The surface that this antibody Fv covered on its target, a DUF1488 domain-containing protein from Burkholderiaceae, spanned several β-strands, their neighbouring loops and one side of a helix. It mixed exposed aromatic and aliphatic side chains with charged ones.

Target sequence: MADTIEGIWVVHLDGHEAVKFGIKVDSVHHFCVVSKKVLHELSPSGGHKSDLVQEFEQHRELIYEKAAAAIRGGLRGEPLQLNAEVFAS

Starting design: VH: EVQLVQSGAEVKKPGESLKISCKGSGYTFQDFLIGWVRQMPGKGLEWMGLIDVHDSLTEYSPSFQGQVTISADKSITTAYLQWSSLKASDTAMYYCARNDFFSPVFFPSWGQGTLVTVSS VL: DIVMTQTPLSSPVTLGQPASISCRSSQSLNFIKGKYLLSWLQQRPGQPPRLLIYEASKRYSGVPDRFSGSGAGTDFTLKISRVEAEDVGVYYCMQTRFLPVTFGGGTKVEIK

Computed backbone of the complex, before any changes:
């Protein structure tokens, strides 16, 4: 089975909504967060997304790809913060 | 198998502080989510909030935000529910319940409950 | 907040006969790909809640197969095919699709 995102939760981090998720990269589990702001920036249509979980799921493959690349590149944190720079590179 | 053991029953007076505990055992993953649920006498269930024991990320129901404090000590896998000043209306049974972060099953495990009685 | 409406409030049932409990949510509980984040809990007298059903229709480990869940969208049902004496208690639906987590008001099942 391929490494995948293994669970998601909407959380509040420093007063802002975010999605906390687990990801398995090279047989190692990691915890990551991606903010509501970053998720909105991933939506090319600019449509209103009132459901953060649905918005996360629309970009699931991209989020996995960028998170895995960042983890392999040495990004660290508990949880790992996936900011806009992760998605720009 | 996960077991949740709560601290014993409490009899308190209005204005007193209180901290009750929920200790987990039987872990198979690093992250546990512990939720607190209130059941007032003869009433239904009310979700108070949720905490990830390992990083202390906490979510409160809007009805309980500012009314209680949920905290955890990951070194002993314990979550806490705390009041700074109890009211008679806080008289209730308080349950903790647990998920694994990576499991799709919500609240498969529940503590035995802690009865809190607040009266003058 | 998602309002969960349970009916009936009380369900007196003859031993060995079926029981059916309805739960309606104020919004769809669809998570992804038709998974509905609706659970059913049983609370026997003097006991903590016990998980019976998750994802609307999946029986939790150790739950007898006389318990079944169904439904989609906003309308969900718990059925007990043959009520036994040990099934006496209060049953709650619980939605976990949206925060805050919310419960139905409960349905008391009792033997008449």
């Amino acid at each position: 089975m391929a490494d995948t995102i293994e669970g998601i939760w909407v959380v509040h981090l420093d007063g802002h909504e975010a999605v906390k998720f687990g990801i398995k990269v090279d047989s190692v589990h990691h915890f990551c967060v991606v903010s509501k702001k970053v998720l909105h920036e991933l939506s090319p249509s600019g449509g209103h997304k009132s459901d953060l979980v649905q918005e996360f799921e629309q970009h699931r493959e991209l989020i996995y790809e960028k998170a895995a690349a960042a983890i392999r590149g040495g990004l660290r944190g508990e949880p790992l913060q996936l900011n806009a720079e992760v998605f720009a590179s | 198998e996960v077991q949740l053991v709560q601290s014993g029953a409490e009899v308190k007076k209005p204005g007193e502080s209180l901290k009750i505990s929920c200790k987990g055992s039987g872990y198979t993953f690093q992250d546990f989510l512990i939720g607190w649920v209130r059941q007032m006498p003869g009433k239904g269930l009310e979700w108070m909030g949720l905490i990830d024991v390992h990083d202390s990320l906490t979510e409160y129901s809007p009805s309980f935000q500012g009314q209680v404090t949920i905290s955890a000590d990951k070194s002993i896998t314990t979550a806490y529910l705390q009041w700074s000043s109890l009211k008679a209306s806080d008289t209730a049974m308080y349950y903790c319940a647990r998920n694994d972060f990576f499991s799709p099953v919500f609240f498969p495990s529940w503590g035995q409950g802690t009865l809190v009685t607040v009266s003058s | 907040d998602i309002v969960m409406t349970q009916t009936p409030l009380s369900s007196p049932v003859t031993l060995g006969q079926p029981a059916s409990i309805s739960c309606r949510s104020s919004q769809s509980l669809n998570f992804i790909k038709g998974k509905y984040l609706l659970s059913w809990l049983q609370q026997r007298p003097g006991q903590p809640p016990r998980l019976l059903i998750y994802e609307a229709s999946k029986r939790y480990s150790g739950v007898p197969d006389r318990f079944s869940g169904s439904g989609a969208g906003t309308d969900f049902t718990l059925k007990i095919s043959r009520v036994e004496a040990e099934d006496v208690g209060v049953y709650y639906c619980m939605q976990t699709r949206f925060l805050p987590v919310t419960f139905g008001g409960g349905t008391k099942v009792e033997i008449k």

All structures and outcomes here were computed, and none was checked by experiment. Binder residues carry H: for the heavy chain or L: for the light, target residues have no prefix, and numbering is sequential along each chain. Each step made one replacement in the incumbent, the best design up to that point.

## Step 1: L:I32N

In CDR-L1, L:Ile32 rested against Glu57 on the target helix. The L:I32N replacement was predicted to be neutral for affinity. Asparagine hydrogen-bonded to Glu57, and L:Phe31 also reached that residue. The new bond may only have repaid the cost of taking polar groups out of water. The starting design remained the incumbent.

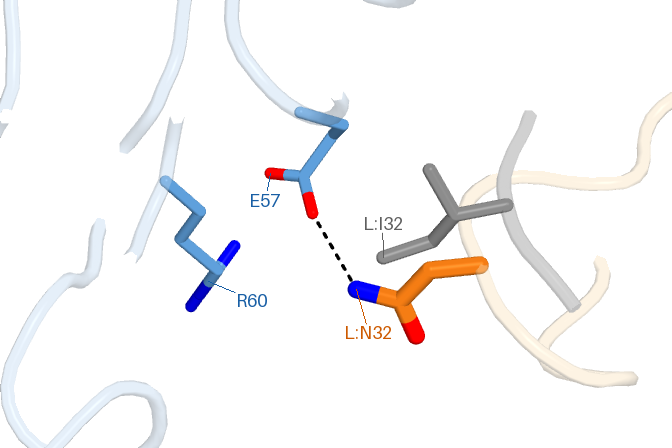
L:I32N is shown near Glu57 and Arg60, with the old side chain gray, the new one orange and target residues blue. In every panel, a dashed line is a polar contact in that particular model; only those that persist from model to model count as bonds in the text.

## Step 2: H:L33F

H:Leu33 in CDR-H1 lay against Trp9 on a target strand. H:L33F was expected to weaken the complex. The phenylalanine could not be placed reliably, so the contacts offered no explanation, and leucine stayed.

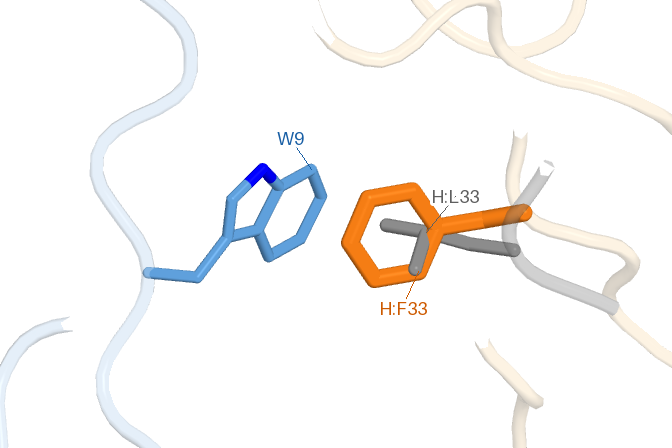
H:L33F is shown beside target Trp9.

## Step 3: L:K33D

L:Lys33 in CDR-L1 had no consistent partner on the target. The sequence containing L:K33D was modelled as binding far more tightly and became the incumbent. L:Ile32 gained contact with Val53, while H:Phe106 left Trp9. The aspartate itself sat near Glu57, where like charges should repel, so its contacts did not explain the gain.

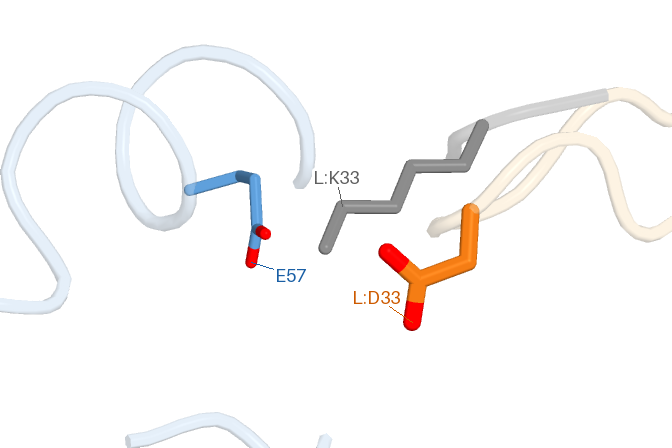
L:K33D is shown near target Glu57.

## Step 4: H:H54S

In CDR-H2, H:His54 touched target Phe31 and hydrogen-bonded to the loop residue Glu78. The computed interaction of the H:H54S variant lost strength against the incumbent. Serine still met Phe31 but made no bond to Glu78, probably because it was too short. Histidine was retained.

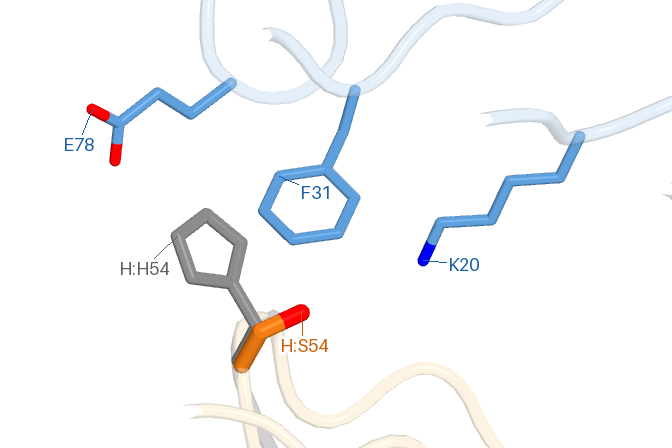
H:H54S is shown with target Lys20, Phe31 and Glu78.

## Step 5: H:L33K

This replacement put lysine where H:Leu33 met the indole ring of Trp9. Predicted binding of the H:L33K variant was impaired. Lysine only grazed Trp9, although H:Phe106 regained that ring and H:Phe101 touched Gly22. A flexible, charged chain probably fitted this nonpolar spot less well than compact leucine, which was kept.

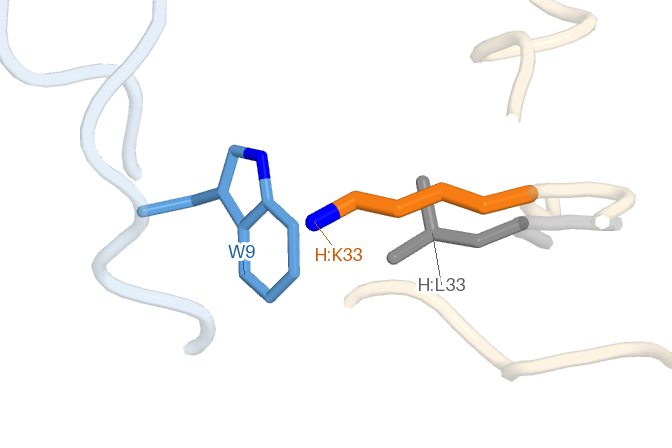
H:L33K is shown next to target Trp9.

## Step 6: L:F31Y

L:Phe31 in CDR-L1 leaned on Val53 of the helix, and its backbone hydrogen-bonded to Gln54. With L:F31Y made, binding was predicted to be better, and the variant became the incumbent. Tyrosine preserved those contacts, pressed against Ile8 and hydrogen-bonded to the Ile8 backbone. Its hydroxyl apparently let one residue hold both helix and loop.

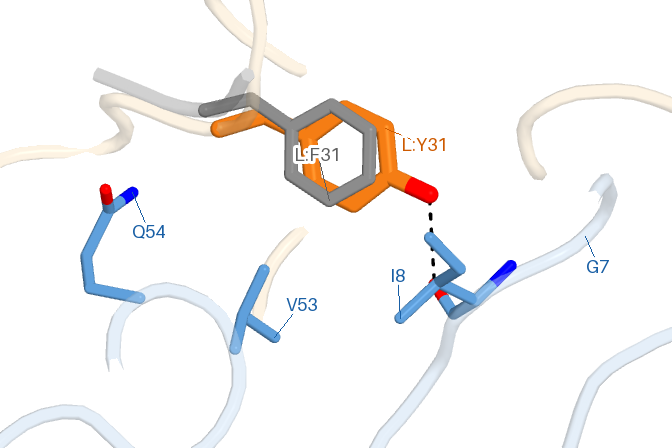
L:F31Y is shown among target Gly7, Ile8, Val53 and Gln54.

## Step 7: H:H54Y

In the model of this incumbent, H:His54 touched only target Phe31. The H:H54Y replacement had little effect on computed affinity and was not carried forward. Tyrosine covered Phe31, Glu78 and Pro79, while H:Leu57 lost contact with Lys20. The broader packing may have been offset by that loss.

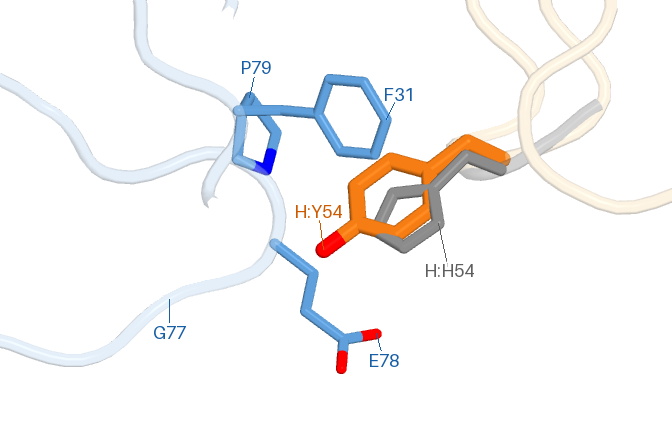
H:H54Y is shown with target Phe31, Gly77, Glu78 and Pro79.

## Step 8: H:L57N

H:Leu57 in CDR-H2 lay across the strand residues Val11, Leu13 and Lys20. H:L57N was expected to strengthen the complex, and it joined the incumbent. Asparagine touched only Leu13, so the contacts did not account for the improvement. A polar amide may have suited a partly exposed position better than leucine did.

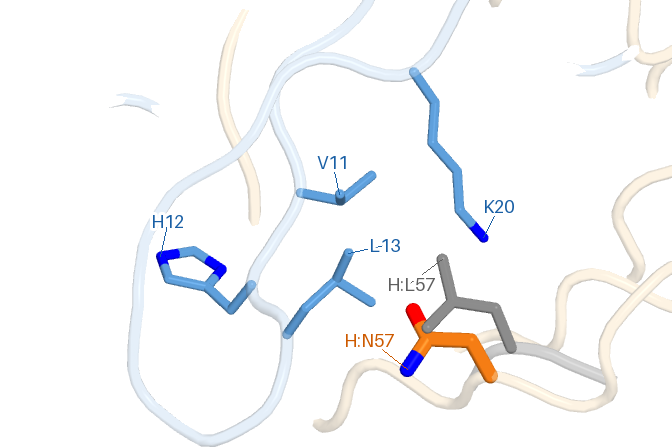
H:L57N is shown with target Val11, His12, Leu13 and Lys20.

## Step 9: L:Y31G

Glycine replaced L:Tyr31, which had linked Ile8 with Val53 and Gln54. The sequence containing L:Y31G was predicted to bind far more loosely and was set aside. Glycine held no stable contact, L:Ile32 lost Val53, and H:Phe106 took the place of H:Val105 on Trp9. Removing the ring probably both emptied a packing site and made CDR-L1 more flexible.

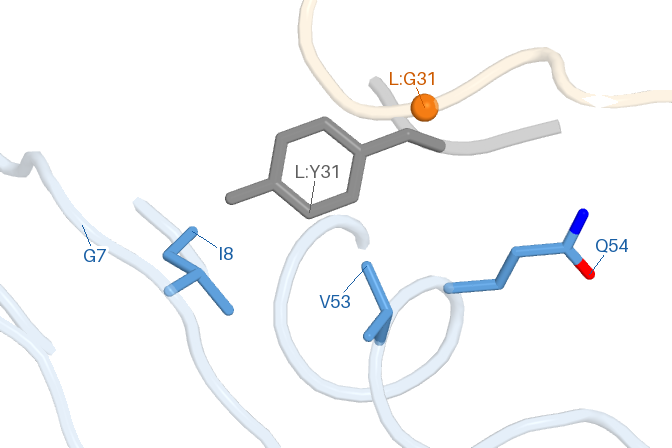
L:Y31G is shown near target Gly7, Ile8, Val53 and Gln54.

## Step 10: H:F102K

H:Phe102 in CDR-H3 nestled among target Glu6, Gly22, His29 and Phe31. The modelled interaction of the H:F102K variant was weaker than the incumbent's, so phenylalanine stayed. Lysine retained only His29, though L:Thr96 gained a backbone hydrogen bond to Trp9 and L:Leu99 met Val11. Because Gly22 has no side chain, it probably left a shallow hollow that a flat ring filled better.

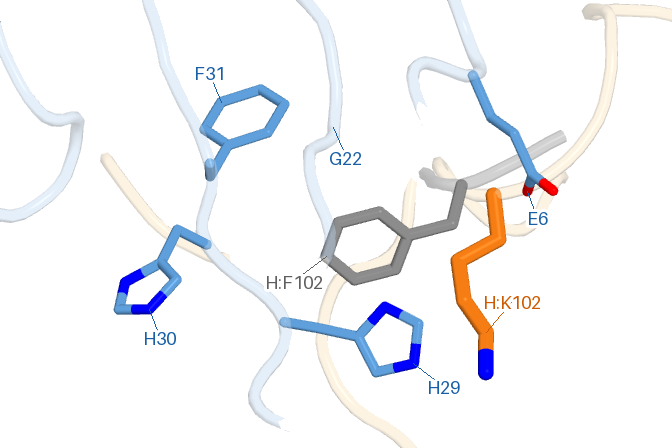
H:F102K is shown with target Glu6, Gly22, His29, His30 and Phe31.

## Step 11: H:H54I

Here H:His54 contacted target Phe31 and Glu78, hydrogen-bonding to the latter. In predicted binding, the H:H54I variant was essentially unchanged, and the incumbent stood. Isoleucine lay against Phe31, Glu78 and Pro79, and H:Lys74 formed a salt bridge with Glu78. Farther off, L:Thr96 engaged Trp9 and L:Leu99 replaced H:Glu59 on Val11. Taken with serine and tyrosine, this suggested that bulk mattered more at this position than histidine's particular hydrogen bond.

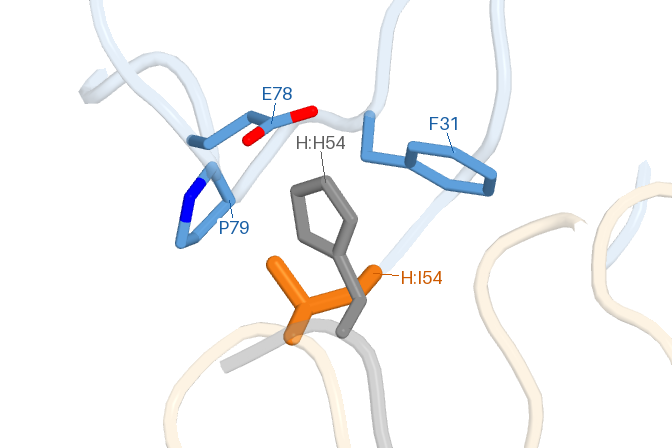
H:H54I is shown beside target Phe31, Glu78 and Pro79.

## Step 12: H:D52P

H:Asp52 in CDR-H2 formed a salt bridge with Lys20. With H:D52P in place, binding was expected to be poorer, so aspartate was kept. Proline scarcely reached Lys20, H:His54 traded Glu78 for Lys20, and H:Val105 lost Trp9. The missing charge, proline's constraint on the loop backbone, or both could have been responsible.

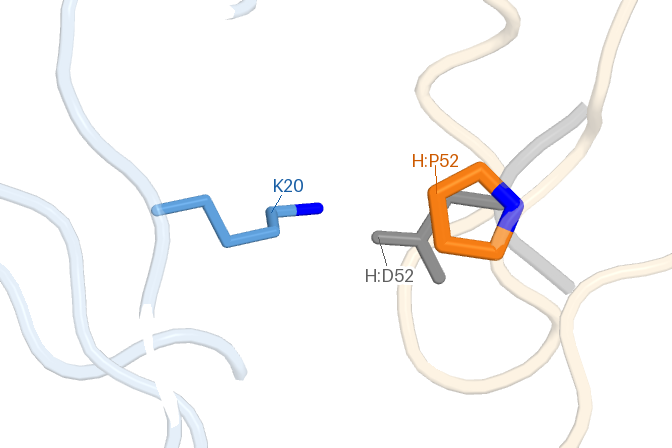
H:D52P is shown next to target Lys20.

## Step 13: H:F102Y

This replacement added a hydroxyl to the H:Phe102 ring, which sat against target Glu6, Gly22, His29 and Phe31. H:F102Y reduced predicted affinity and was dropped. Tyrosine held on to Gly22 and His29 alone. In addition, H:Asp31 lost target Phe31, H:Phe101 lost Lys20, and H:His54 lost its bond to Glu78. As with lysine, a polar tip seemed to suit this site poorly.

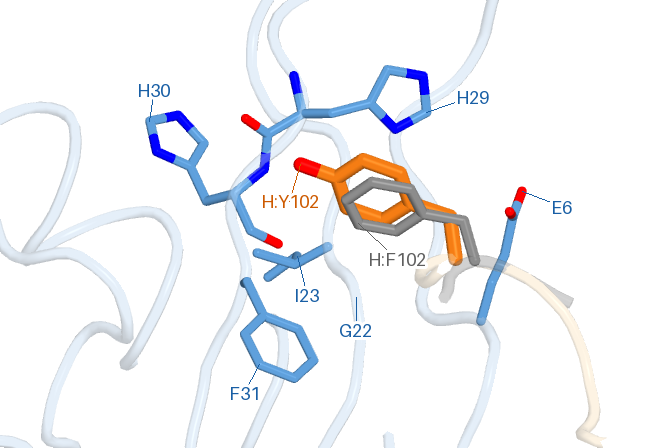
H:F102Y is shown among target Glu6, Gly22, Ile23, His29, His30 and Phe31.

## Step 14: L:Y31L

Leucine replaced L:Tyr31, whose contacts were Ile8, Val53 and Gln54. The sequence containing L:Y31L was computed to bind far more loosely, and tyrosine stayed. Leucine kept Val53 and the backbone bond to Gln54 and added Glu57, but both it and L:Ile32 were left without Ile8. Several heavy-chain contacts also shifted. Hydrophobicity alone appeared insufficient, probably because reaching Ile8 took the length of an aromatic side chain.

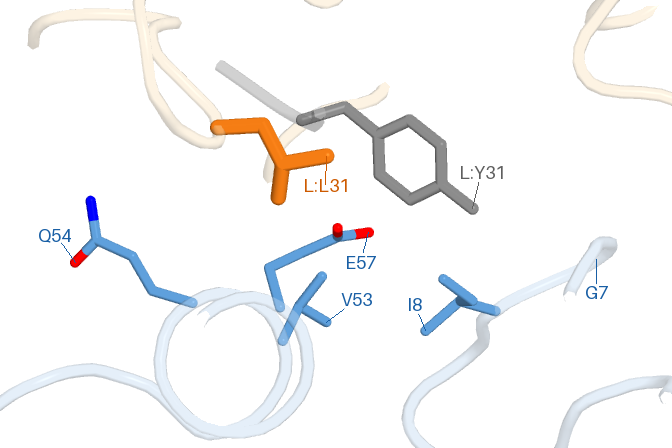
L:Y31L is shown with target Gly7, Ile8, Val53, Gln54 and Glu57.

## Step 15: H:D55F

H:Asp55 in CDR-H2 paired its charge with Lys20 and touched Pro79. The predicted interaction of the H:D55F variant kept about the strength of the incumbent, which was retained. Phenylalanine spread over target Phe31, Glu78 and Pro79. The salt bridge was gone, as was that of H:Asp52, but backbone hydrogen bonds appeared from H:Phe101 to Lys20 and from L:Thr96 to Trp9. These gains may have balanced the losses, hinting that proline in step 12 had cost more than a salt bridge.

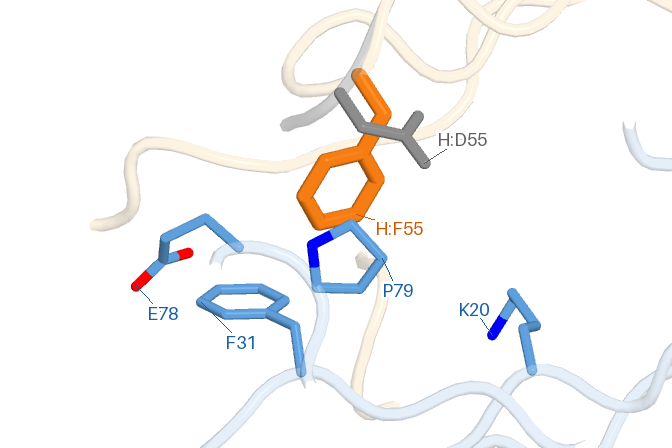
H:D55F is shown near target Lys20, Phe31, Glu78 and Pro79.

## Step 16: L:R97Y

In CDR-L3, L:Arg97 made a salt bridge with the loop residue Asp51 and rested on Val53. L:R97Y was expected to weaken the complex greatly and was not adopted. Tyrosine still touched Val53 and hydrogen-bonded to Asp51, while heavy-chain contacts rearranged, with losses at H:His54, H:Asn57 and H:Val105. A neutral hydroxyl was probably a poor substitute for a positive charge opposite the carboxylate.

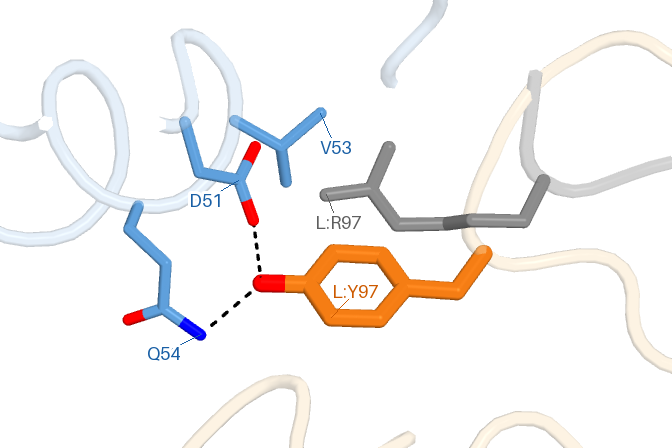
L:R97Y is shown with target Asp51, Val53 and Gln54.

## What the predictions favored

The best design of the series carried L:K33D, L:F31Y and H:L57N. It ranked far above the start in predicted binding, and its interface was modelled with confidence.

Final design: VH: EVQLVQSGAEVKKPGESLKISCKGSGYTFQDFLIGWVRQMPGKGLEWMGLIDVHDSNTEYSPSFQGQVTISADKSITTAYLQWSSLKASDTAMYYCARNDFFSPVFFPSWGQGTLVTVSS VL: DIVMTQTPLSSPVTLGQPASISCRSSQSLNYIDGKYLLSWLQQRPGQPPRLLIYEASKRYSGVPDRFSGSGAGTDFTLKISRVEAEDVGVYYCMQTRFLPVTFGGGTKVEIK

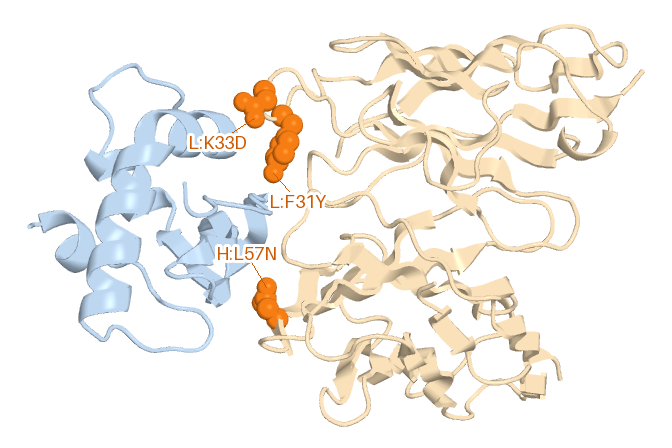
The final complex is shown with the target pale blue, the binder pale orange and the side chains that differ from the start as orange spheres.

The largest predicted effects came from the light chain. The models favored L:Tyr31, whose ring and hydroxyl spanned Val53 and Ile8, and positively charged L:Arg97 opposite Asp51. They also strongly preferred L:Asp33 to lysine, for reasons the contacts left open.

On the heavy chain, they favored compact, nonpolar H:Leu33 against Trp9, the unsubstituted ring of H:Phe102 over Gly22, H:Asp52 facing Lys20 and polar H:Asn57 beside Leu13. There was more freedom near Glu78 and Pro79, where H:His54 could become tyrosine or isoleucine, and H:Asp55 phenylalanine, with little predicted change.

The predictions argued most strongly against glycine or leucine in place of L:Tyr31 and tyrosine in place of L:Arg97. They also disfavored a polar tip on H:Phe102, phenylalanine or lysine for H:Leu33, proline for H:Asp52 and shrinking H:His54 to serine.